Changing a Nanobody's Side Chains Against a Thermoflexus Esterase

The target is an esterase from Thermoflexus; the sequence may be one domain of it.

Target sequence: MREELFPPDLPFRMAVPIEVRFRDMDAMGHVNNAVYFTYFEQARLHYIRQLAGLPPPLEPFGMIVAEAMCQYRAPITMGMPIQVWIRVAEVRQRSFVFLYKIERCDSGQVMALGRSVQVAYDYAQGVPVPIPEPWRERFLQFEAGDT

Starting nanobody, the first reference: DVQLVESGGGLVQAGGSLRVSCAASGRTFIIFIMGWFRQAPGKEREFVAAILLFFDSTYYADSVKGRFTISRDSAKNTVYLQMNSLKPEDTAVYYCAANIIASIRRFLNPANVDYWGQGTQVTVSS

The two are predicted to dock like this:
Amino acid sequence: MREELFPPDLPFRMAVPIEVRFRDMDAMGHVNNAVYFTYFEQARLHYIRQLAGLPPPLEPFGMIVAEAMCQYRAPITMGMPIQVWIRVAEVRQRSFVFLYKIERCDSGQVMALGRSVQVAYDYAQGVPVPIPEPWRERFLQFEAGDT
Amino acid sequence: DVQLVESGGGLVQAGGSLRVSCAASGRTFIIFIMGWFRQAPGKEREFVAAILLFFDSTYYADSVKGRFTISRDSAKNTVYLQMNSLKPEDTAVYYCAANIIASIRRFLNPANVDYWGQGTQVTVSS
Repeated sequence: MREELFPPDLPFRMAVPIEVRFRDMDAMGHVNNAVYFTYFEQARLHYIRQLAGLPPPLEPFGMIVAEAMCQYRAPITMGMPIQVWIRVAEVRQRSFVFLYKIERCDSGQVMALGRSVQVAYDYAQGVPVPIPEPWRERFLQFEAGDT
Repeated sequence: DVQLVESGGGLVQAGGSLRVSCAASGRTFIIFIMGWFRQAPGKEREFVAAILLFFDSTYYADSVKGRFTISRDSAKNTVYLQMNSLKPEDTAVYYCAANIIASIRRFLNPANVDYWGQGTQVTVSS
């Protein structure tokens, strides 16, 4: 019996379509397990870009991924229309959690669930920093439905 | 934000054809589905057709399969509904619709539609 990463009724407000490319396939004709994390990355960048562009616009902040995990529910194949649902689940002082759900666009079949921990990071000094307060508020407001 | 403007409605005889268009403007890069709903007098708004913009995949209500074709002009942010072999029961206001989520199952429910156009009247006479 698999442990659930999050409740099945957890609301997601944002999803990103993903192109499944030929080079993503392994010898069995399925997307390689490691490639799923690149789909999470695409969704993560999209999420940050979209929130940064909401009025008033915010400047991006540096971040680094500290942890990532994927639960594989069904194999993804070439040509499958998929999207990655993404949300912030938890915002700490210097880190925050993304949750992911890969789903077929046509049927809604869940292909995978995911989680990653991002740490706000000053690349010039090479150290973790507090999440900028405007970004903390933006995450919380977006996920509460206030945007 | 996103604005949708329909055009091309009108009166046509049964068995005839008509093409309606929907032009999207504004922040169109956030849209992943465009499609059409229709509403006849005294009836609920019902799904007609959709296209997943990222994939160019098309989906149709059973009542219009084989008669209606949804297509897009990728250069113009414009979606078309070609309606052939029209019947009096196709008479309705046709609404352009768009979603920021690429889920067909979600789009089928009008309550989940993010953006609506103003509608264009299509009347099919017997």

Every structure and every outcome below is computed, not measured in an experiment.

Trial 1. The changes are isoleucine 30 to leucine, isoleucine 101 to histidine and serine 103 to leucine. The complex formed by the target and the binder bearing all three is predicted to be much looser than with the reference, which stays. In the reference, the binder's Ile101, in the third loop, lies against the target's Met14, Ala15 and Trp85. Ile30 only grazes target Gln50, and Ser103 grazes Gln83 and Cys105. The variant's placement is too uncertain to read new contacts. Histidine's polar ring probably suits that greasy patch poorly, though the three changes are not separated.

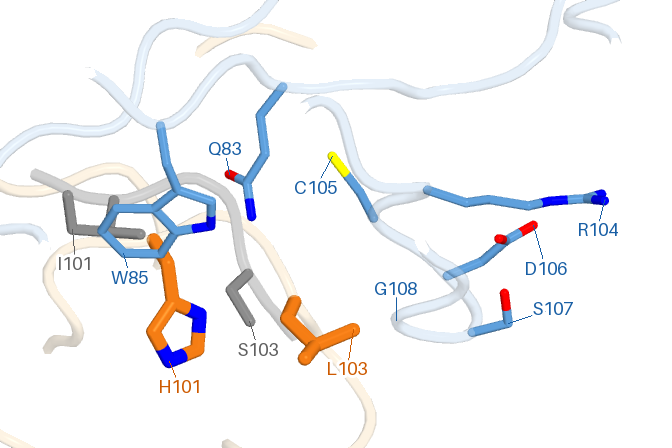
Isoleucine 101 to histidine and serine 103 to leucine on the binder, old side chains gray and new ones orange, near the target's Gln83, Trp85 and Cys105 in blue. The close-ups each come from a single predicted structure, whose polar contacts are dashed; the description keeps to bonds found in a majority of the models.

Trial 2. The changes are phenylalanine 29 to histidine, isoleucine 101 to valine and alanine 102 to tyrosine. Together they are predicted to make binding much weaker, so the reference stays. Binder Ala102 hydrogen-bonds through its backbone to target Gln83, beside the contacts of Ile101 with Met14, Ala15 and Trp85. Phe29, in the first loop, barely reaches Gln50. No reliable arrangement emerges for the variant. A likely problem is the size of tyrosine where the small alanine sat, but the other two changes may contribute.

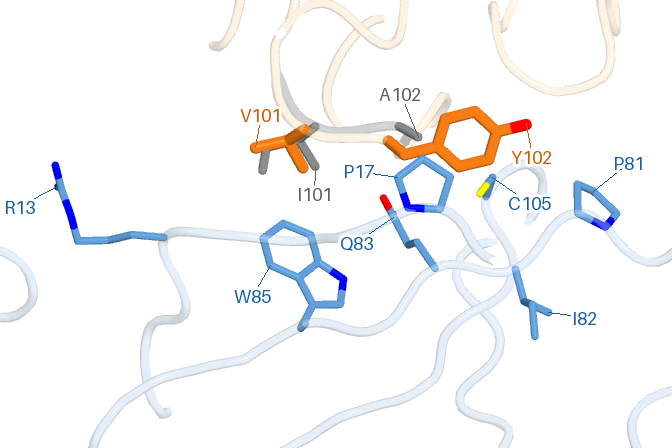
Isoleucine 101 to valine and alanine 102 to tyrosine, laid onto the earlier design's pose, near target residues Pro17, Gln83 and Trp85.

Trial 3. The changes are arginine 27 to glycine, leucine 52 to asparagine and isoleucine 101 to leucine. Under them, the affinity of this binder is predicted to move sharply downward, and the reference stays. Arg27 has only a slight contact with target Gln50, and Leu52, in the second loop, has slight ones with Pro81 and Cys105. Ile101 has the firmer contacts, with Met14, Ala15 and Trp85. Leucine is as greasy as isoleucine and about as large, so the old contacts do not explain so large a drop, and the variant's own cannot be read with confidence.

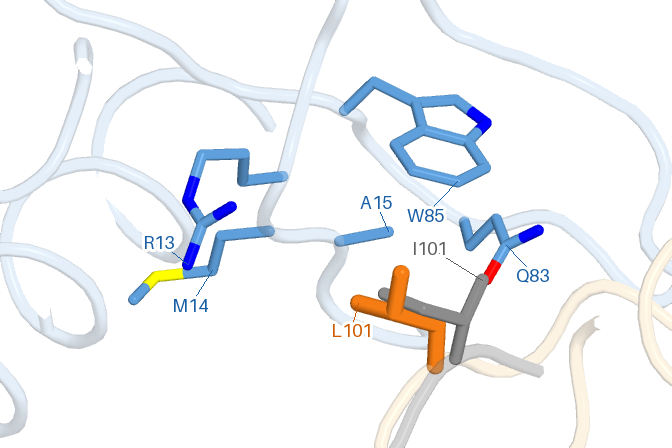
Isoleucine 101 to leucine, laid onto the earlier design's pose, near target residues Met14, Ala15 and Trp85.

Trial 4. The changes are isoleucine 100 to leucine and isoleucine 104 to valine, both in the third loop. In this variant, the binder's hold on the target is predicted to be about unchanged, and the reference is kept. Residue 104 keeps its backbone-to-backbone hydrogen bond with target Cys105, and valine also rests against Asp106. Leu100 loses the faint touch Ile100 had with Ala15. The near-tie probably reflects how mild both swaps are: each trades one greasy side chain for another, and the main hydrogen bond survives.

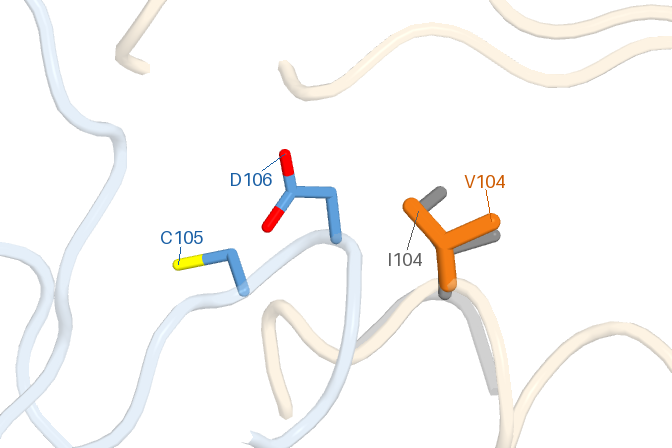
Isoleucine 104 to valine beside target residues Cys105 and Asp106.

Trial 5. The changes are isoleucine 101 to tyrosine, alanine 102 to leucine and arginine 105 to histidine. From what the model says, this set likely diminishes binding by a large margin, and the reference stays. It alters three neighbouring contacts: Ile101 against target Met14, Ala15 and Trp85; the backbone hydrogen bond from Ala102 to Gln83; and Arg105, whose side chain hydrogen-bonds to the backbone of Ser107. Where these end up in the variant is unclear. Leucine, like the tyrosine of trial 2, is much bulkier than alanine at 102, which may be part of the trouble.

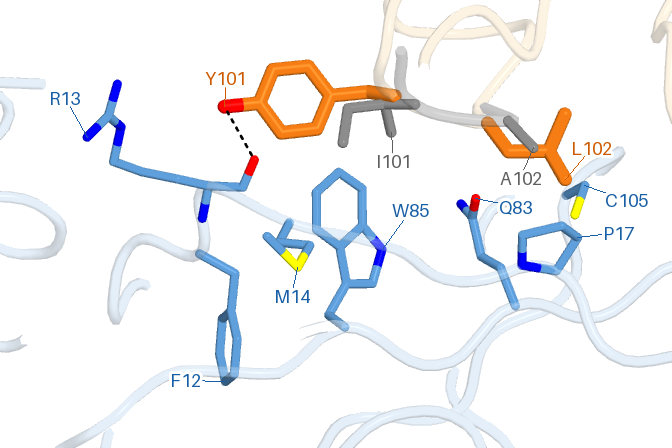
Isoleucine 101 to tyrosine and alanine 102 to leucine near target residues Met14, Pro17, Gln83 and Trp85.

Trial 6. The changes are phenylalanine 55 to methionine and arginine 106 to lysine. The complex formed by the target and this variant is predicted to be far looser than with the reference, which stays. Phe55, in the second loop, covers the target's Pro17, Ile18, Pro81 and Cys105. Arg106 has no lasting contact with the target, and lysine keeps its positive charge. Suspicion therefore falls on the loss of the aromatic ring at 55, although the pair is not tested apart and the variant's pose is not dependable.

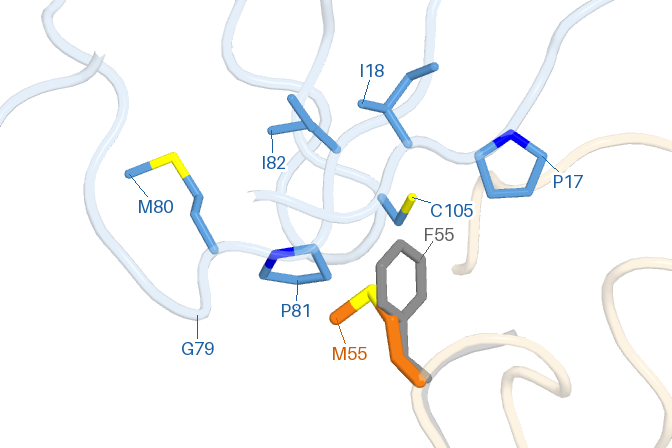
Phenylalanine 55 to methionine, laid onto the earlier design's pose, near target residues Pro17, Ile18, Pro81 and Cys105.

Trial 7. The changes are phenylalanine 54 to leucine and isoleucine 100 to threonine. Together they are predicted to make binding stronger, and this variant becomes the new reference. Leu54, in the second loop, touches the same target residues as Phe54 did: Pro17, Ile18 and Glu19. Thr100 still only brushes Ala15. Elsewhere, binder Phe29 now lies against His46 and Arg49, while Ile101 loses Ala15 and Ile104 loses its hydrogen bond with Cys105. The gain may come from the new Phe29 contacts, but which change brings them is unknown.

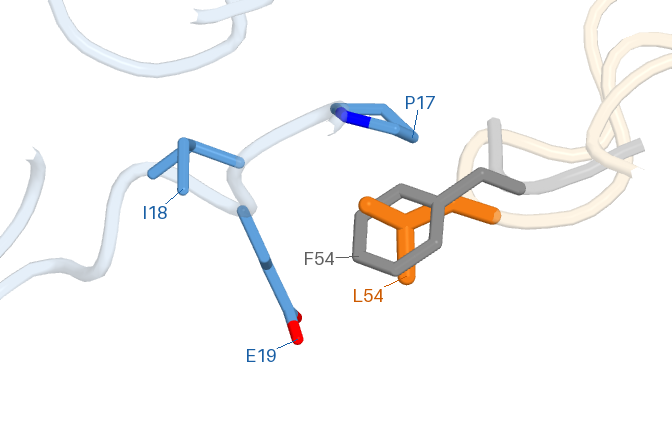
Phenylalanine 54 to leucine beside target residues Pro17, Ile18 and Glu19.

Trial 8. The changes are serine 57 to leucine, alanine 102 to serine and arginine 105 to glutamine. Under them, the affinity of this binder is predicted to move upward again, and the variant becomes the reference. Ser57 had no lasting contact, whereas Leu57 rests on target Pro81. Ser102 keeps what Ala102 had, a contact with Pro17 and a backbone hydrogen bond to Gln83. Arg105 only skimmed Asp106 and Ser107; the side chain of Gln105 hydrogen-bonds to the backbone of Asp106. The added contacts at 57 and 105 plausibly help, but their shares are unknown.

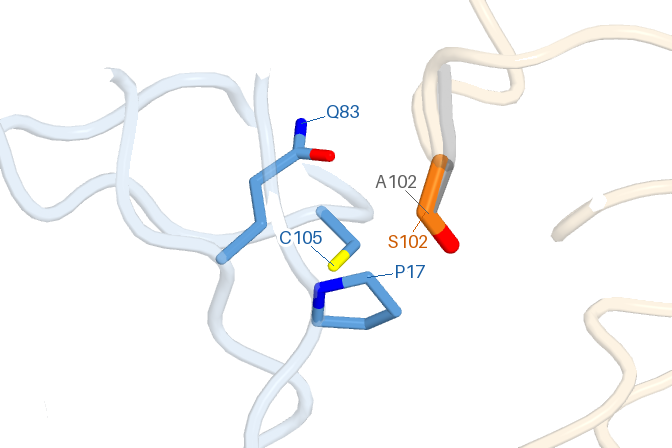
Alanine 102 to serine near target residues Pro17, Gln83 and Cys105.

Trial 9. The changes are arginine 27 to serine, leucine 54 to lysine and serine 102 to methionine. In this variant, the binder's hold on the target is predicted to be much weaker, and the reference stays. Arg27 now hydrogen-bonds through its side chain to the backbone of target Gln50, Leu54 lies on Pro17, Ile18 and Glu19, and Ser102 sits against Pro17. The model does not settle on a trustworthy pose for the replacements. Lysine puts a charge where a greasy side chain met Pro17 and Ile18, a likely cost among three possible ones.

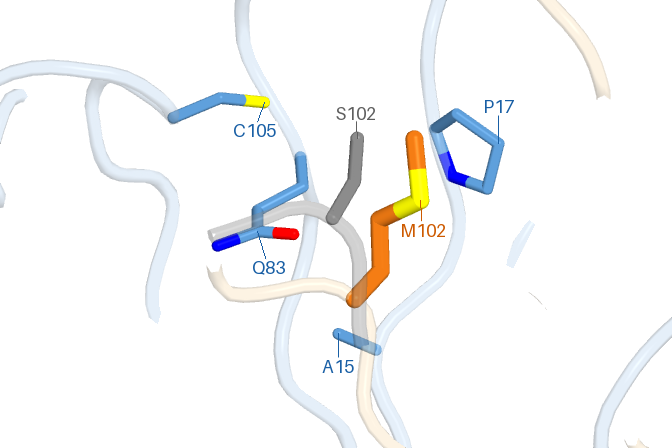
Serine 102 to methionine near target residues Ala15, Pro17, Gln83 and Cys105.

Trial 10. The changes are isoleucine 101 to alanine and leucine 108 to arginine. From what the model says, the pair likely has almost no effect on binding, and the reference is kept. Ala101 still meets target Trp85 but gives up Met14 and Ala15, as expected of a shorter side chain. Nearby, Ser102 trades Pro17 for Cys105, and Ser103 gains a hydrogen bond to Gln83. Residue 108 has no steady contact before or after. The new contacts may offset the lost ones.

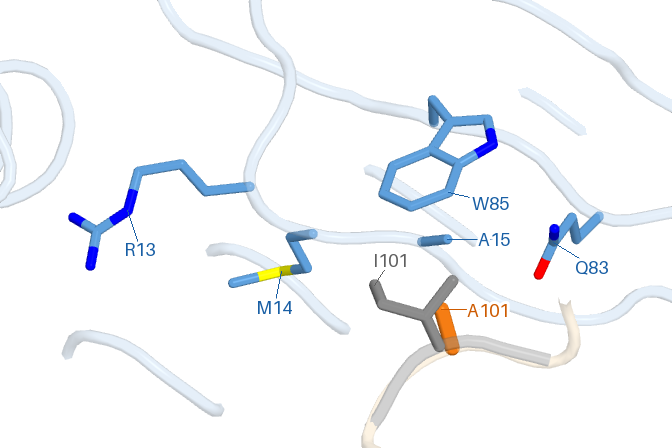
Isoleucine 101 to alanine near target residues Met14, Ala15, Gln83 and Trp85.

Trial 11. The changes are phenylalanine 55 to isoleucine, isoleucine 101 to methionine and serine 103 to asparagine. The complex formed by the target and this variant is predicted to be far looser than with the reference, which stays. Phe55 covers target Pro17, Ile18, Pro81 and Cys105; Ile101 meets Met14, Ala15 and Trp85; Ser103 grazes Gln83 and Cys105. The new contacts cannot be read reliably. Isoleucine, like methionine in trial 6, is greasy but lacks an aromatic ring, a plausible though unisolated reason.

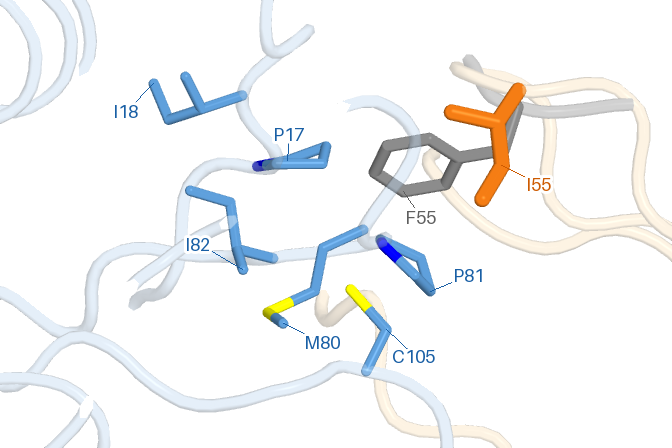
Phenylalanine 55 to isoleucine, laid onto the earlier design's pose, near target residues Pro17, Ile18, Pro81 and Cys105.

Trial 12. The changes are phenylalanine 32 to leucine, threonine 100 to isoleucine and serine 103 to tyrosine. Together they are predicted to make binding much weaker, and the reference stays. Phe32, in the first loop, lies against target Pro17 and His46. Thr100 barely meets Ala15, and Ser103 just reaches Gln83 and Cys105. No firm pose shows what replaces these contacts. Losing the ring at 32 or adding a large one at 103 could each be harmful; the trial cannot say which.

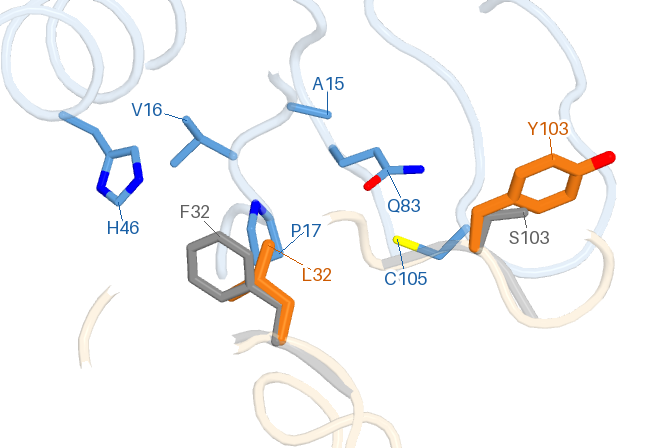
Phenylalanine 32 to leucine and serine 103 to tyrosine, laid onto the earlier design's pose, near target residues Pro17, His46, Gln83 and Cys105.

Trial 13. The changes are leucine 54 to tyrosine and tyrosine 59 to lysine, both in the second loop. Under them, the affinity of this binder is predicted to move steeply downward, and the reference stays. Leu54 rests on target Pro17, Ile18 and Glu19, while Tyr59 only skims Asp106. A lysine near that aspartate might be expected to help by charge, so the contacts do not explain the result. Tyrosine's extra size and polar hydroxyl at 54 may be the burden.

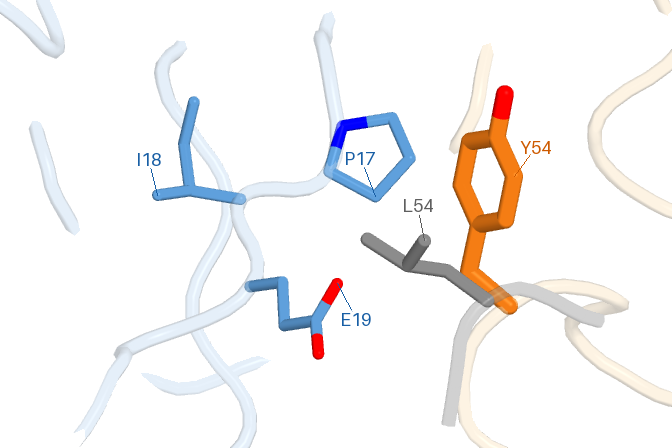
Leucine 54 to tyrosine beside target residues Pro17, Ile18 and Glu19.

Trial 14. The changes are leucine 54 to isoleucine and glutamine 105 to arginine. In this variant, the binder's hold on the target is predicted to be much weaker, and the reference stays. Leu54 lies on target Pro17, Ile18 and Glu19, and the side chain of Gln105 hydrogen-bonds to the backbone of Asp106. Arginine at 105 may forfeit that bond, but it was also present in earlier references, so this alone seems a thin explanation. Isoleucine is close to leucine in size and greasiness, and the contacts leave the size of the drop unexplained.

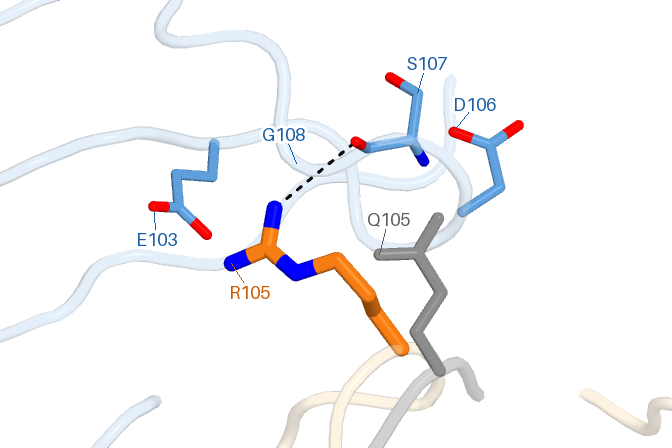
Glutamine 105 to arginine near target residues Asp106 and Ser107.

Trial 15. The changes are phenylalanine 29 to lysine, phenylalanine 32 to isoleucine and isoleucine 101 to valine. From what the model says, this set likely diminishes binding strongly, and the reference stays. Phe29 lies against target His46, Arg49 and Gln50, Phe32 against Pro17 and His46, and Ile101 against Met14, Ala15 and Trp85. The variant's pose is too unsure to compare. Lysine at 29 would bring a positive charge towards the positively charged Arg49, a likely penalty, though the other changes may share the blame.

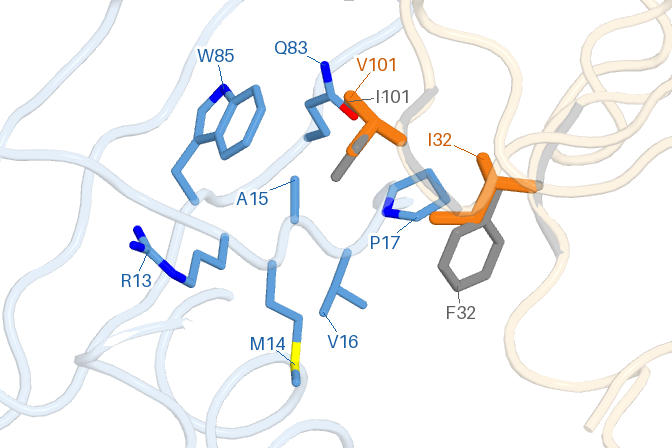
Phenylalanine 32 to isoleucine and isoleucine 101 to valine, laid onto the earlier design's pose, near target residues Met14, Ala15, Pro17 and Trp85.

The overall best is the variant from trial 8, which carries leucine 54, leucine 57, threonine 100, serine 102 and glutamine 105. It is predicted to bind far more tightly than the starting nanobody, with moderate confidence in its modelled interface.

Best design: DVQLVESGGGLVQAGGSLRVSCAASGRTFIIFIMGWFRQAPGKEREFVAAILLLFDLTYYADSVKGRFTISRDSAKNTVYLQMNSLKPEDTAVYYCAANTISSIQRFLNPANVDYWGQGTQVTVSS

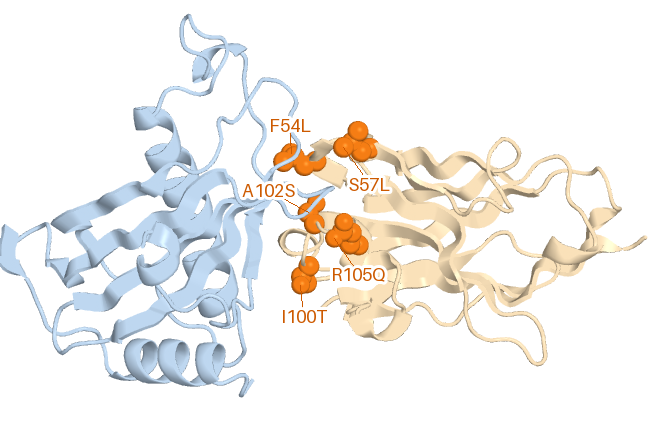
The whole complex, target pale blue and binder pale orange, with the side chains that differ from the start shown as orange spheres.

What this target wants from a binder, as far as the predictions go, is a mostly greasy surface with a few well-placed hydrogen bonds. In the first loop, they favor keeping phenylalanine at 29 and 32, near the target's His46, and arginine at 27, bonded to the backbone of Gln50; every replacement there falls in a losing set, never alone. In the second loop, they favor phenylalanine at 55 over methionine or isoleucine, and leucine at 54 over lysine, tyrosine or isoleucine, against Pro17 and Ile18. Leucine at 57 adds a contact with Pro81. In the third loop, residue 102 is best kept small: alanine and serine both serve, while tyrosine, leucine and methionine appear only in losing sets. Glutamine at 105 is favored for its bond to the backbone of Asp106. Position 101 is harder to read, since alanine is tolerated while histidine, tyrosine, leucine, valine and methionine all sit in losing sets; isoleucine remains the cautious choice. The predictions advise against bulk at 102, charge at 54 and loss of the aromatic ring at 55, and against treating any of these as settled, because every trial combined several changes.